Engineer: The target is a glutaredoxin domain-containing protein from Frigidibacter, possibly just one domain of it, and the binder is an antibody Fv.

Target: MSHNHIELFTTPTCPDCVILKRWLEAQGLVYIERDLRNPGIAEEARRRTGLRIAPITIIDGKALWGPAADQIARLRPLIGVAHAD

Starting design: VH: QVQLKQSDAELVKPGASVKISCKASGYSLNAAWAHWVKQKPEQGLDWIGYIDFLFLEPKYNEKFKDKVTLTADKSSSTASMHLNSLTSEDSAVYFCKRIYYIFDYWGQGTTLTVSS VL: DILMTQSHKFMSTSVGDRVSITCKASQDIGFYLAWYQQKPGRSPKVLIYSADDRYTGVPDRFTGSGSGTDFTLTISNVQSEDLTDYFCQQDYEPPLTFGVGTKLELK

Here is the predicted structure of the unmutated complex.
């Protein structure tokens, strides 16, 4: 599997966002953080995914949402690299 | 079902310190932030700060940073707030709340009365 | 700090009425606003998050609206159990701040 672009839509008041960022960094993965407080970013996230509640992860065109633990479980097979939690 | 239980009401003298605890049961909220809120009847609600159970990194409202110390213990699922140098201005109901994704859980509140 | 202003500390209504409680932010906070209900001696309960999303189990007579700086909680068909306190809270940025609340009273 190949490493691709990861976008993470976040807010500063979002605990799951902190967990996802730290998990991605612990995996050595590069991601682009998108601040949902910006109206343009929020509208873009809504158009692309239909979602507005942080965190939202886009990986290889696939949108993931929900609690950080659920997203991490879904991310593992997509990144193709064995990682410790 | 998640439940937050706070320690009992406290009656203390000025100058003392107090520790208010907030324990979660039901399932693990290790990803959750424990927030603390002060409520005085005529003054509404003040956000004190939060701490997480994973990184144990507190963040304080500047208004409370010299009054309050926040701690968390993963093994007991307990967040604690230590209030120092108590005055009558600290008399209030203190709530813990936990945020897990969109879910919002509140403790029952702990009444602190500082009386000479 | 972001100031949250509820212009009416008290509002009078009758059972069966429609009432609207307002909240104004001192800056654009997008949709990062929650509405809470608090009964005497009880902890707050979230009614609305993200300005207009009804929290699980909240009756559909409670409706949130607005974005940016002006927000409204509307209660249609007011019930006797609704005659209590309501306040808004922003979660746009720390420090998190609350409106002082609006008490809904029987006319």
């Amino acid at each position: 599997m190949s490493h691709n672009h990861i976008e993470l839509f976040t807010t500063p008041t979002c605990p799951d966002c902190v967990i996802l960022k730290r998990w991605l960094e612990a995996q050595g993965l590069v991601y682009i953080e998108r601040d949902l407080r910006n109206p343009g970013i929020a509208e873009e996230a809504r158009r692309r995914t239909g979602l507005r509640i942080a965190p939202i992860t886009i990986i290889d065109g696939k949108a993931l949402w929900g609690p950080a633990a659920d997203q991490i479980a879904r991310l593992r097979p997509l990144i193709g690299v064995a990682h410790a939690d | 079902q998640v439940q937050l239980k706070q320690s009992d009401a406290e009656l203390v003298k000025p100058g003392a310190s107090v520790k208010i605890s907030c324990k979660a049961s039901g399932y693990s909220l290790n990803a959750a932030w424990a927030h603390w809120v002060k409520q005085k009847p005529e003054q509404g609600l003040d956000w004190i700060g939060y701490i997480d159970f994973l990184f144990l990194e507190p963040k304080y409202n500047e208004k409370f940073k010299d009054k309050v110390t926040l701690t968390a213990d993963k093994s007991s699922s307990t967040a604690s707030m230590h209030l120092n140098s108590l005055t009558s201005e600290d008399s209030a109901v203190y709530f813990c709340k936990r945020i897990y994704y969109i879910f919002d859980y509140w403790g029952q509140g702990t009444t602190l009365t500082v009386s000479s | 700090d972001i100031l949250m202003t509820q212009s009416h500390k008290f509002m009078s209504t009758s059972v069966g009425d429609r009432v609207s409680i307002t909240c104004k932010a001192s800056q654009d906070i997008g949709f990062y606003l929650a509405w809470y209900q608090q009964k005497p001696g009880r902890s707050p309960k979230v009614l609305i998050y993200s300005a207009d999303d009804r929290y699980t189990g909240v009756p559909d007579r409670f409706t949130g609206s607005g974005s940016g700086t002006d927000f409204t909680l509307t209660i249609s068909n007011v019930q006797s159990e609704d005659l209590t306190d309501y306040f808004c809270q922003q979660d746009y940025e720390p420090p998190l701040t609350f409106g002082v609340g609006t008490k809904l009273e029987l006319k």

Where does the binder sit?

Analyst: The site spans a helix carrying Pro15, Asp16, Val18, Ile19 and Arg22, and loops including Thr11 to Cys14, Leu36, Arg37, Arg52 to Pro55, and Trp65 to Pro67. VH covers the helix and reaches Pro67, while VL faces Thr13, Arg37 and Arg52. Residues labelled VH or VL are the binder's, numbered sequentially along each chain; all others are the target's. Every structure and binding effect here is computed, not measured in a laboratory.

Engineer: Does the VL D52V variant bind more tightly or more loosely than the starting design?

Analyst: Neither; it is predicted to bind about as well, so the start remains the incumbent. VL Asp52 in CDR-L2 forms a salt bridge with Arg52, which valine only grazes. The bridge may be dispensable because VL Asp53 pairs with the same arginine.

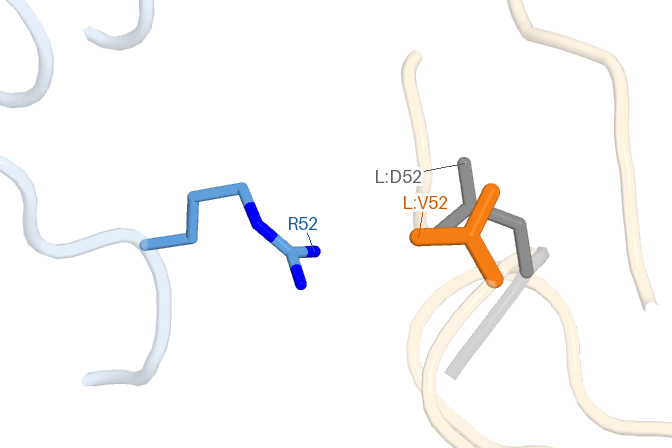
VL D52V beside Arg52, with the old side chain gray, the new one orange and target residues blue. In every panel, a dashed line is a polar contact in that particular model; the text goes by what most predictions agree on, which may be fewer bonds.

Engineer: Does VH I99V weaken or strengthen the grip?

Analyst: It strengthens the predicted grip, and this variant becomes the incumbent. Isoleucine and the smaller valine both just brush Pro15 from CDR-H3, so the contacts don't explain the gain.

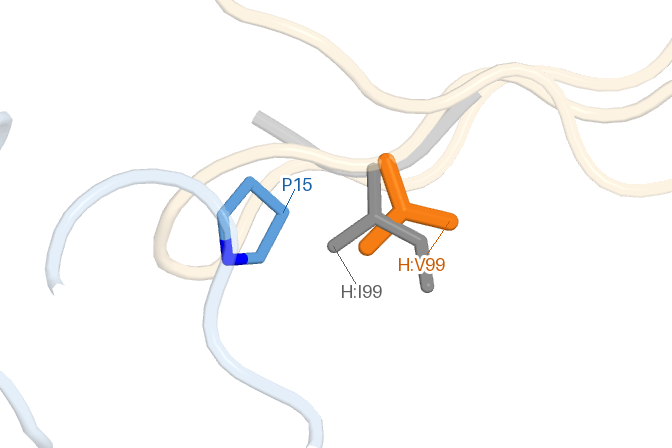
VH I99V beside Pro15.

Engineer: Is VH D52N an improvement on the incumbent?

Analyst: No, it is predicted to be a large step backward. Neither aspartate nor asparagine at this CDR-H2 position keeps a lasting contact with the target. The carboxylate may help shape the loop that presents VH Phe55 and VH Glu57 to the helix, but that is conjecture.

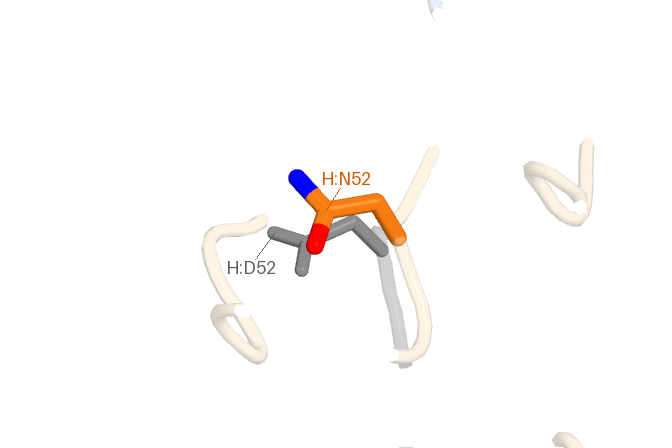
VH D52N, with no target residue near enough to draw.

Engineer: Would the VL D91G variant lose grip?

Analyst: Yes, its predicted grip loosens sharply. VL Asp91 in CDR-L3 hydrogen-bonds to Thr13 through its backbone. With glycine, the model cannot place the binder reliably. Glycine has the same backbone groups, so its flexibility or the missing side chain may unsettle the loop.

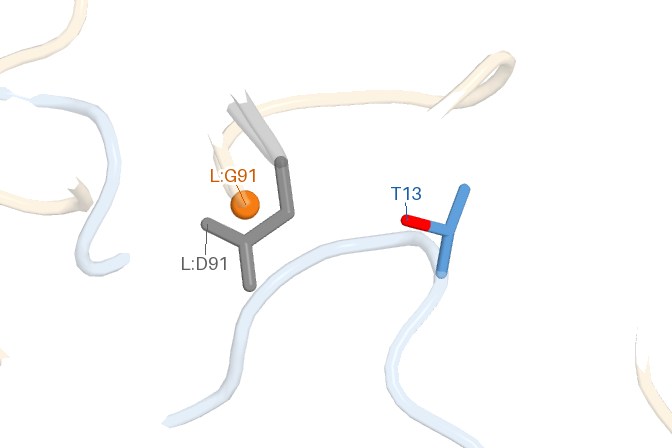
VL D91G beside Thr13.

Engineer: Does combining VH Y100L with VL D52E impair binding?

Analyst: Yes, predicted binding is impaired. VH Tyr100 in CDR-H3 rests against Pro67, whereas leucine only skims Pro67 and Asp16. VL Glu52 fails to keep the salt bridge to Arg52, and a hydrogen bond from VH Tyr101 to the Gly66 backbone disappears. Since valine is tolerated at VL 52, I suspect the lost ring against proline, though neither mutation is isolated.

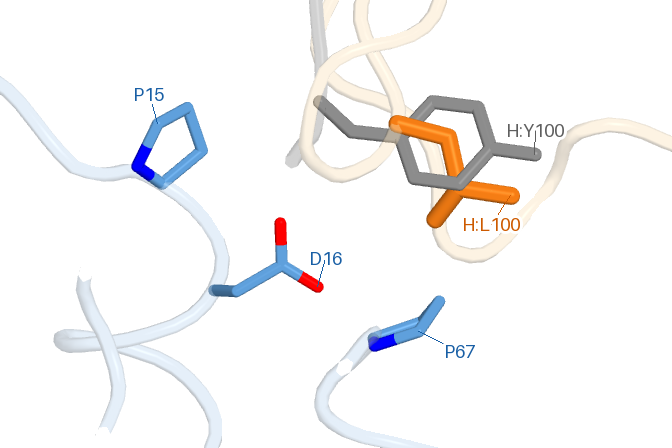
VH Y100L near Pro15, Asp16 and Pro67.

Engineer: Does the VL P94G variant bind more tightly or more loosely?

Analyst: More loosely, by prediction. VL Pro94 in CDR-L3 lies against Thr13, which glycine hardly reaches. VH contacts shift too, growing at Ile19 and Arg22 while some at Thr13, Val18 and Gly66 drop away. Removing the ring probably leaves Thr13 poorly covered.

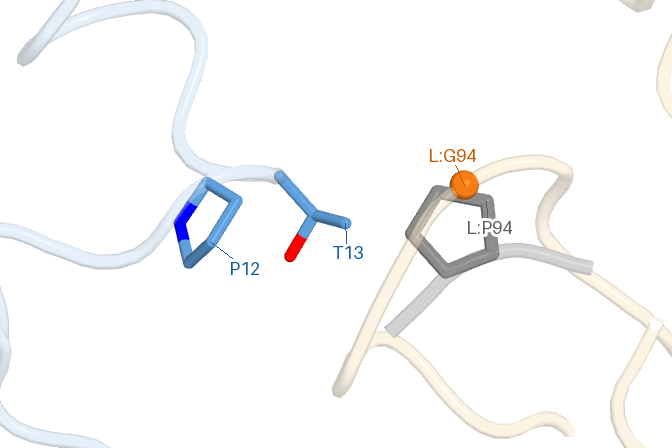
VL P94G near Pro12 and Thr13.

Engineer: Does VL D91Y weaken or strengthen the grip?

Analyst: It weakens the predicted grip. Tyrosine keeps the backbone hydrogen bond to Thr13, and VH Ile102 and VL Tyr49 gain contact with Ile53, so the contacts leave the loss unexplained. Given the glycine result, the aspartate side chain itself seems to matter.

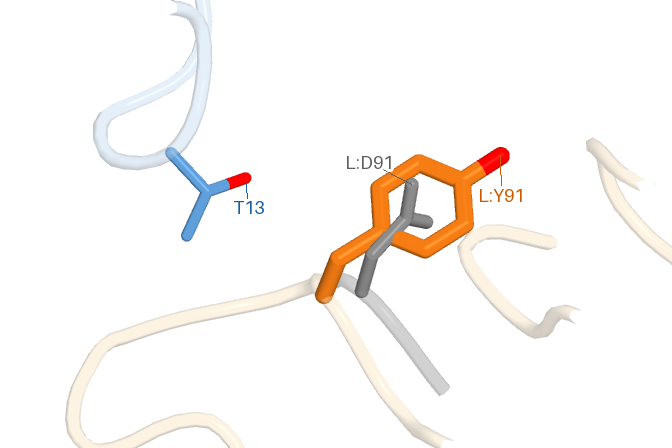
VL D91Y beside Thr13.

Engineer: Is VH L54V with VL Y49F an improvement?

Analyst: No, a predicted step backward. VH Leu54 in CDR-H2 nestles against Ile19, and the shorter valine scarcely reaches it. At framework position VL 49, either ring only brushes Ile53. Thinner hydrophobic contact at Ile19 is a plausible cause, but the lost hydroxyl could contribute.

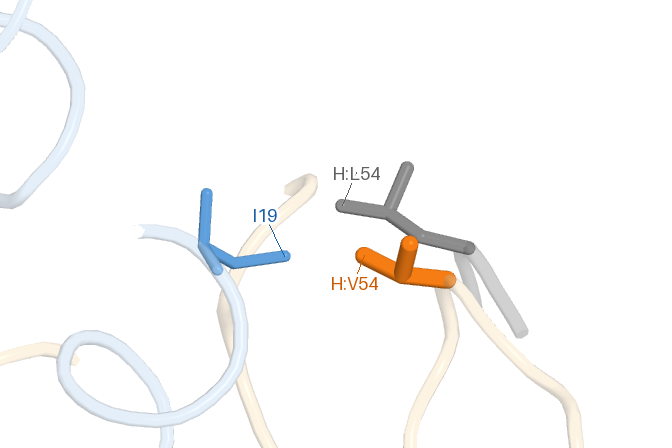
VH L54V beside Ile19.

Engineer: Would the VL S50G variant lose grip?

Analyst: Yes, it is expected to loosen. Serine and glycine both hydrogen-bond to Arg52 through the CDR-L2 backbone. VL Tyr49 gains contact with Ile53, while VH Tyr101 loses its bond to Gly66. Serine may steady the loop, though the local contacts show no clear cause.

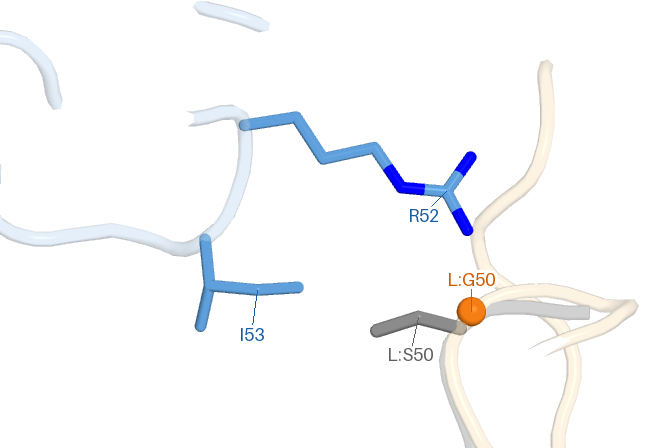
VL S50G near Arg52 and Ile53.

Engineer: Does VL P94T impair binding?

Analyst: Yes, in the prediction it does. Threonine makes only glancing contact with Thr13, where proline sits snugly. The VL Tyr92 backbone gains a hydrogen bond to Arg37, but VL Glu93 loses its salt bridge there. Like glycine, threonine appears to cover Thr13 too little.

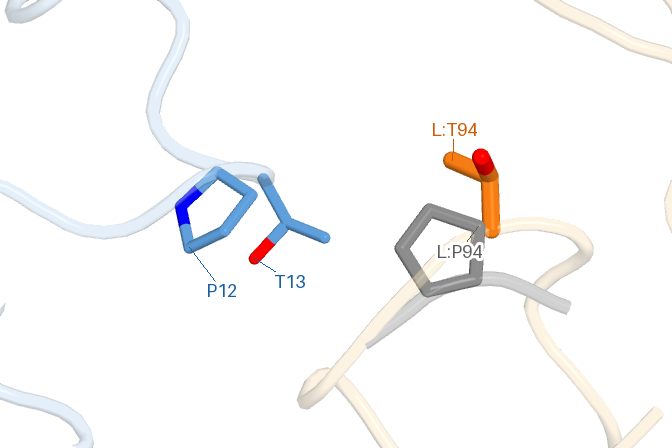
VL P94T near Pro12 and Thr13.

Engineer: Does VH Y101R with VL Y32G bind more tightly or more loosely?

Analyst: Far more loosely, the model predicts. VH Tyr101 in CDR-H3 lies against Ile53, Pro55, Gly66 and Pro67 and hydrogen-bonds to Asp16 and Gly66. VL Tyr32 in CDR-L1 covers Thr11 and Leu36. The variant has no dependable binding arrangement. Putting a charge on a largely nonpolar patch and deleting a ring could each be costly, and their effects cannot be separated.

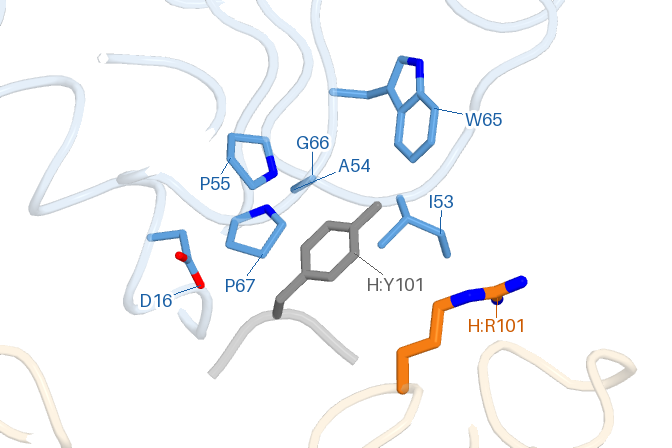
VH Y101R, overlaid on the earlier design's pose, among Asp16, Ile53, Pro55, Gly66 and Pro67.

Engineer: Does VL E93L weaken or strengthen the grip?

Analyst: It greatly weakens the predicted grip. VL Glu93 in CDR-L3 forms a salt bridge with Arg37; uncharged leucine merely grazes Arg37 and Thr13. VL Leu96 gains contact with Thr13 and VL Tyr49 with Ile53, but VH loses contacts at Thr13, Val18 and Gly66. The charge pair probably helps anchor the whole binder.

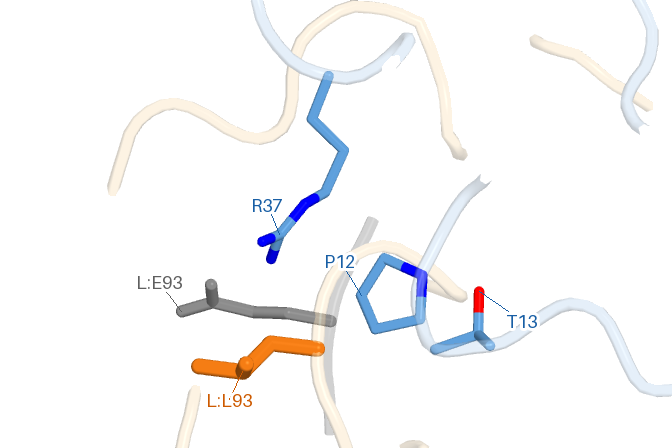
VL E93L near Pro12, Thr13 and Arg37.

Engineer: Is VL D52Y with VL Y92R an improvement?

Analyst: No, it is computed to be a step backward. VL Tyr52 trades the salt bridge for a hydrogen bond and packing with Arg52. VL Arg92 lies against Arg37 as the tyrosine does, but brings positive charges together. Repulsion is a likely cause, although the pairing prevents proof.

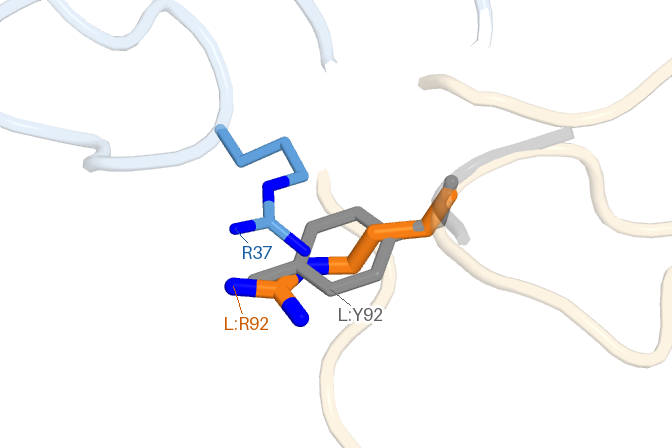
VL Y92R beside Arg37.

Engineer: Would the VH Y101F variant lose grip?

Analyst: Yes, a great deal of its predicted grip. Phenylalanine still contacts Ile53, Pro55, Gly66 and Pro67, but has no hydroxyl for the Gly66 backbone, and its own backbone bond to Asp16 disappears. VH Trp33 leaves Thr13 and Cys14, and VH Phe55 leaves Val18, both gaining contact with Ile19. The hydroxyl seems to help position VH on the site.

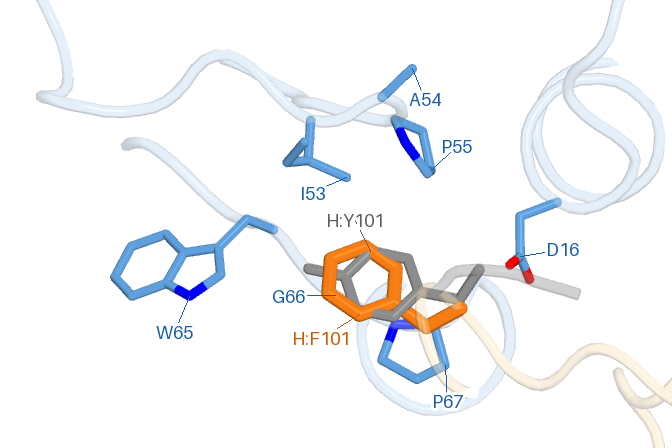
VH Y101F among Asp16, Ile53, Pro55, Gly66 and Pro67.

Engineer: Does VL P94F impair binding?

Analyst: No, it improves predicted binding and becomes the incumbent. Phenylalanine sits against Thr13 as proline does, and the VL Tyr92 backbone gains a hydrogen bond to Arg37. A broad nonpolar ring plausibly supplies the cover that glycine and threonine lack. VH Tyr101 loses its Gly66 bond here too, so that bond alone is unlikely to explain the earlier losses.

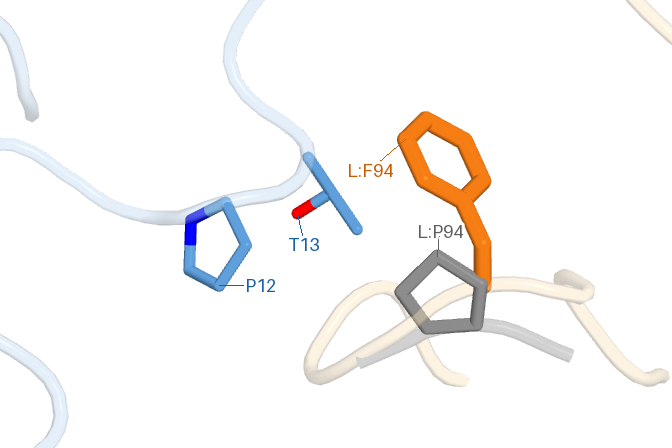
VL P94F near Pro12 and Thr13.

Engineer: Does VL Y32F with VL D53E bind more tightly or more loosely?

Analyst: More tightly, by prediction, and both mutations join the incumbent. VL Phe32 gives up tyrosine's hydrogen bond to the Leu36 backbone and instead packs against Leu36, retaining Thr11 and Arg37. The longer VL Glu53 in CDR-L2 keeps the salt bridge to Arg52, while VL Tyr92 loses its backbone bond to Arg37. Better nonpolar fit or better reach could be responsible; neither mutation can take the credit alone.

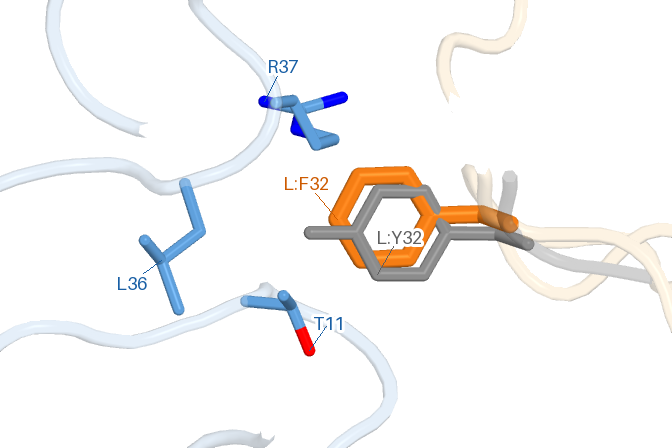
VL Y32F near Thr11, Leu36 and Arg37.

Engineer: Does VL S50K with VL Y92D weaken or strengthen the grip?

Analyst: It weakens the predicted grip severely. VL Lys50 keeps the backbone bond to Arg52 but brings a positive side chain into its neighborhood. VL Asp92 touches Arg37 without forming a salt bridge, and the aromatic ring is gone. VH Phe55 also leaves Val18, while VH Ile102 meets Ile53. Either mutation could be responsible.

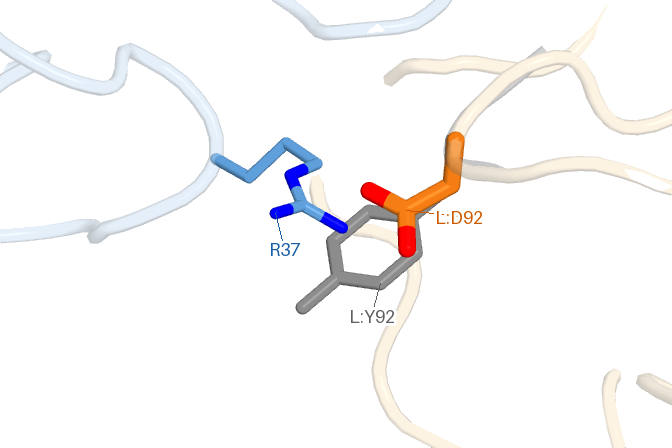
VL Y92D beside Arg37.

Engineer: Is VH A31K with VH I102Y an improvement?

Analyst: No, a predicted step backward. VH Ala31 in CDR-H1 grazes Pro15 and Ile19, whereas lysine reaches Ala69. In CDR-H3, VH Tyr102 only skims Ile53, just as isoleucine does. VH Tyr101 regains its Gly66 bond, but VH Phe55 loses Val18. The added bulk may shift VH on the helix, though which mutation matters is unclear.

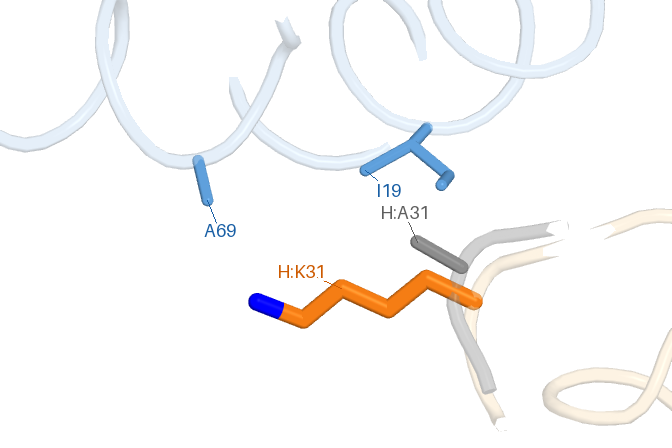
VH A31K near Ile19 and Ala69.

Engineer: Which design is best overall?

Analyst: The one carrying VH I99V with VL Y32F, D53E and P94F. It is predicted to bind far better than the start, with a confidently modelled interface.

Final design: VH: QVQLKQSDAELVKPGASVKISCKASGYSLNAAWAHWVKQKPEQGLDWIGYIDFLFLEPKYNEKFKDKVTLTADKSSSTASMHLNSLTSEDSAVYFCKRVYYIFDYWGQGTTLTVSS VL: DILMTQSHKFMSTSVGDRVSITCKASQDIGFFLAWYQQKPGRSPKVLIYSADERYTGVPDRFTGSGSGTDFTLTISNVQSEDLTDYFCQQDYEFPLTFGVGTKLELK

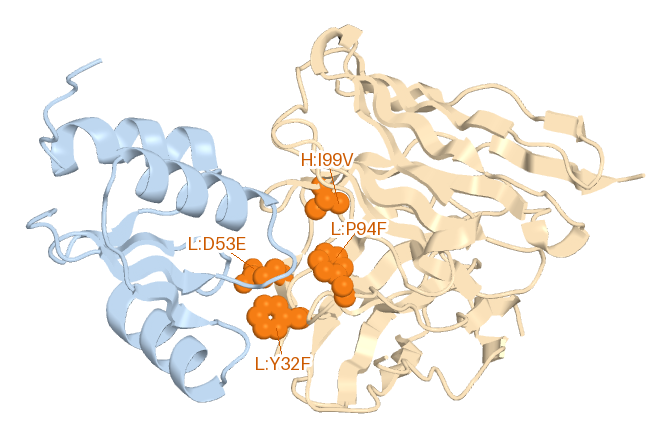
The final complex, with the target pale blue, the binder pale orange and side chains that differ from the start as orange spheres.

Engineer: What does this target want from a binder?

Analyst: The predictions favor aromatic cover bordered by acidic partners for the arginines. They favor tyrosine, hydroxyl included, at VH 101 on the patch around Ile53 and Pro67, phenylalanine at VL 94 against Thr13, and glutamate at VL 93 for Arg37. Valine is preferred to isoleucine at VH 99. Aspartate at VH 52 and VL 91, and serine at VL 50, seem to play supporting roles.

Evidence from paired mutations is less certain, but points to VH Tyr100 on Pro67, VH Leu54 on Ile19, VL Tyr92 on Arg37, VL Phe32 on Leu36 and VL Glu53 at Arg52. VH Trp33, Phe55 and Glu57 hold the helix and VL Phe31 meets Arg52, though none is varied. The charge at VL 52 looks optional.

The predictions argue against glycine in the contacting VL loops, small residues at VL 94, removing the acid that faces Arg37 and, more tentatively, placing positive charges near Arg37 or Arg52.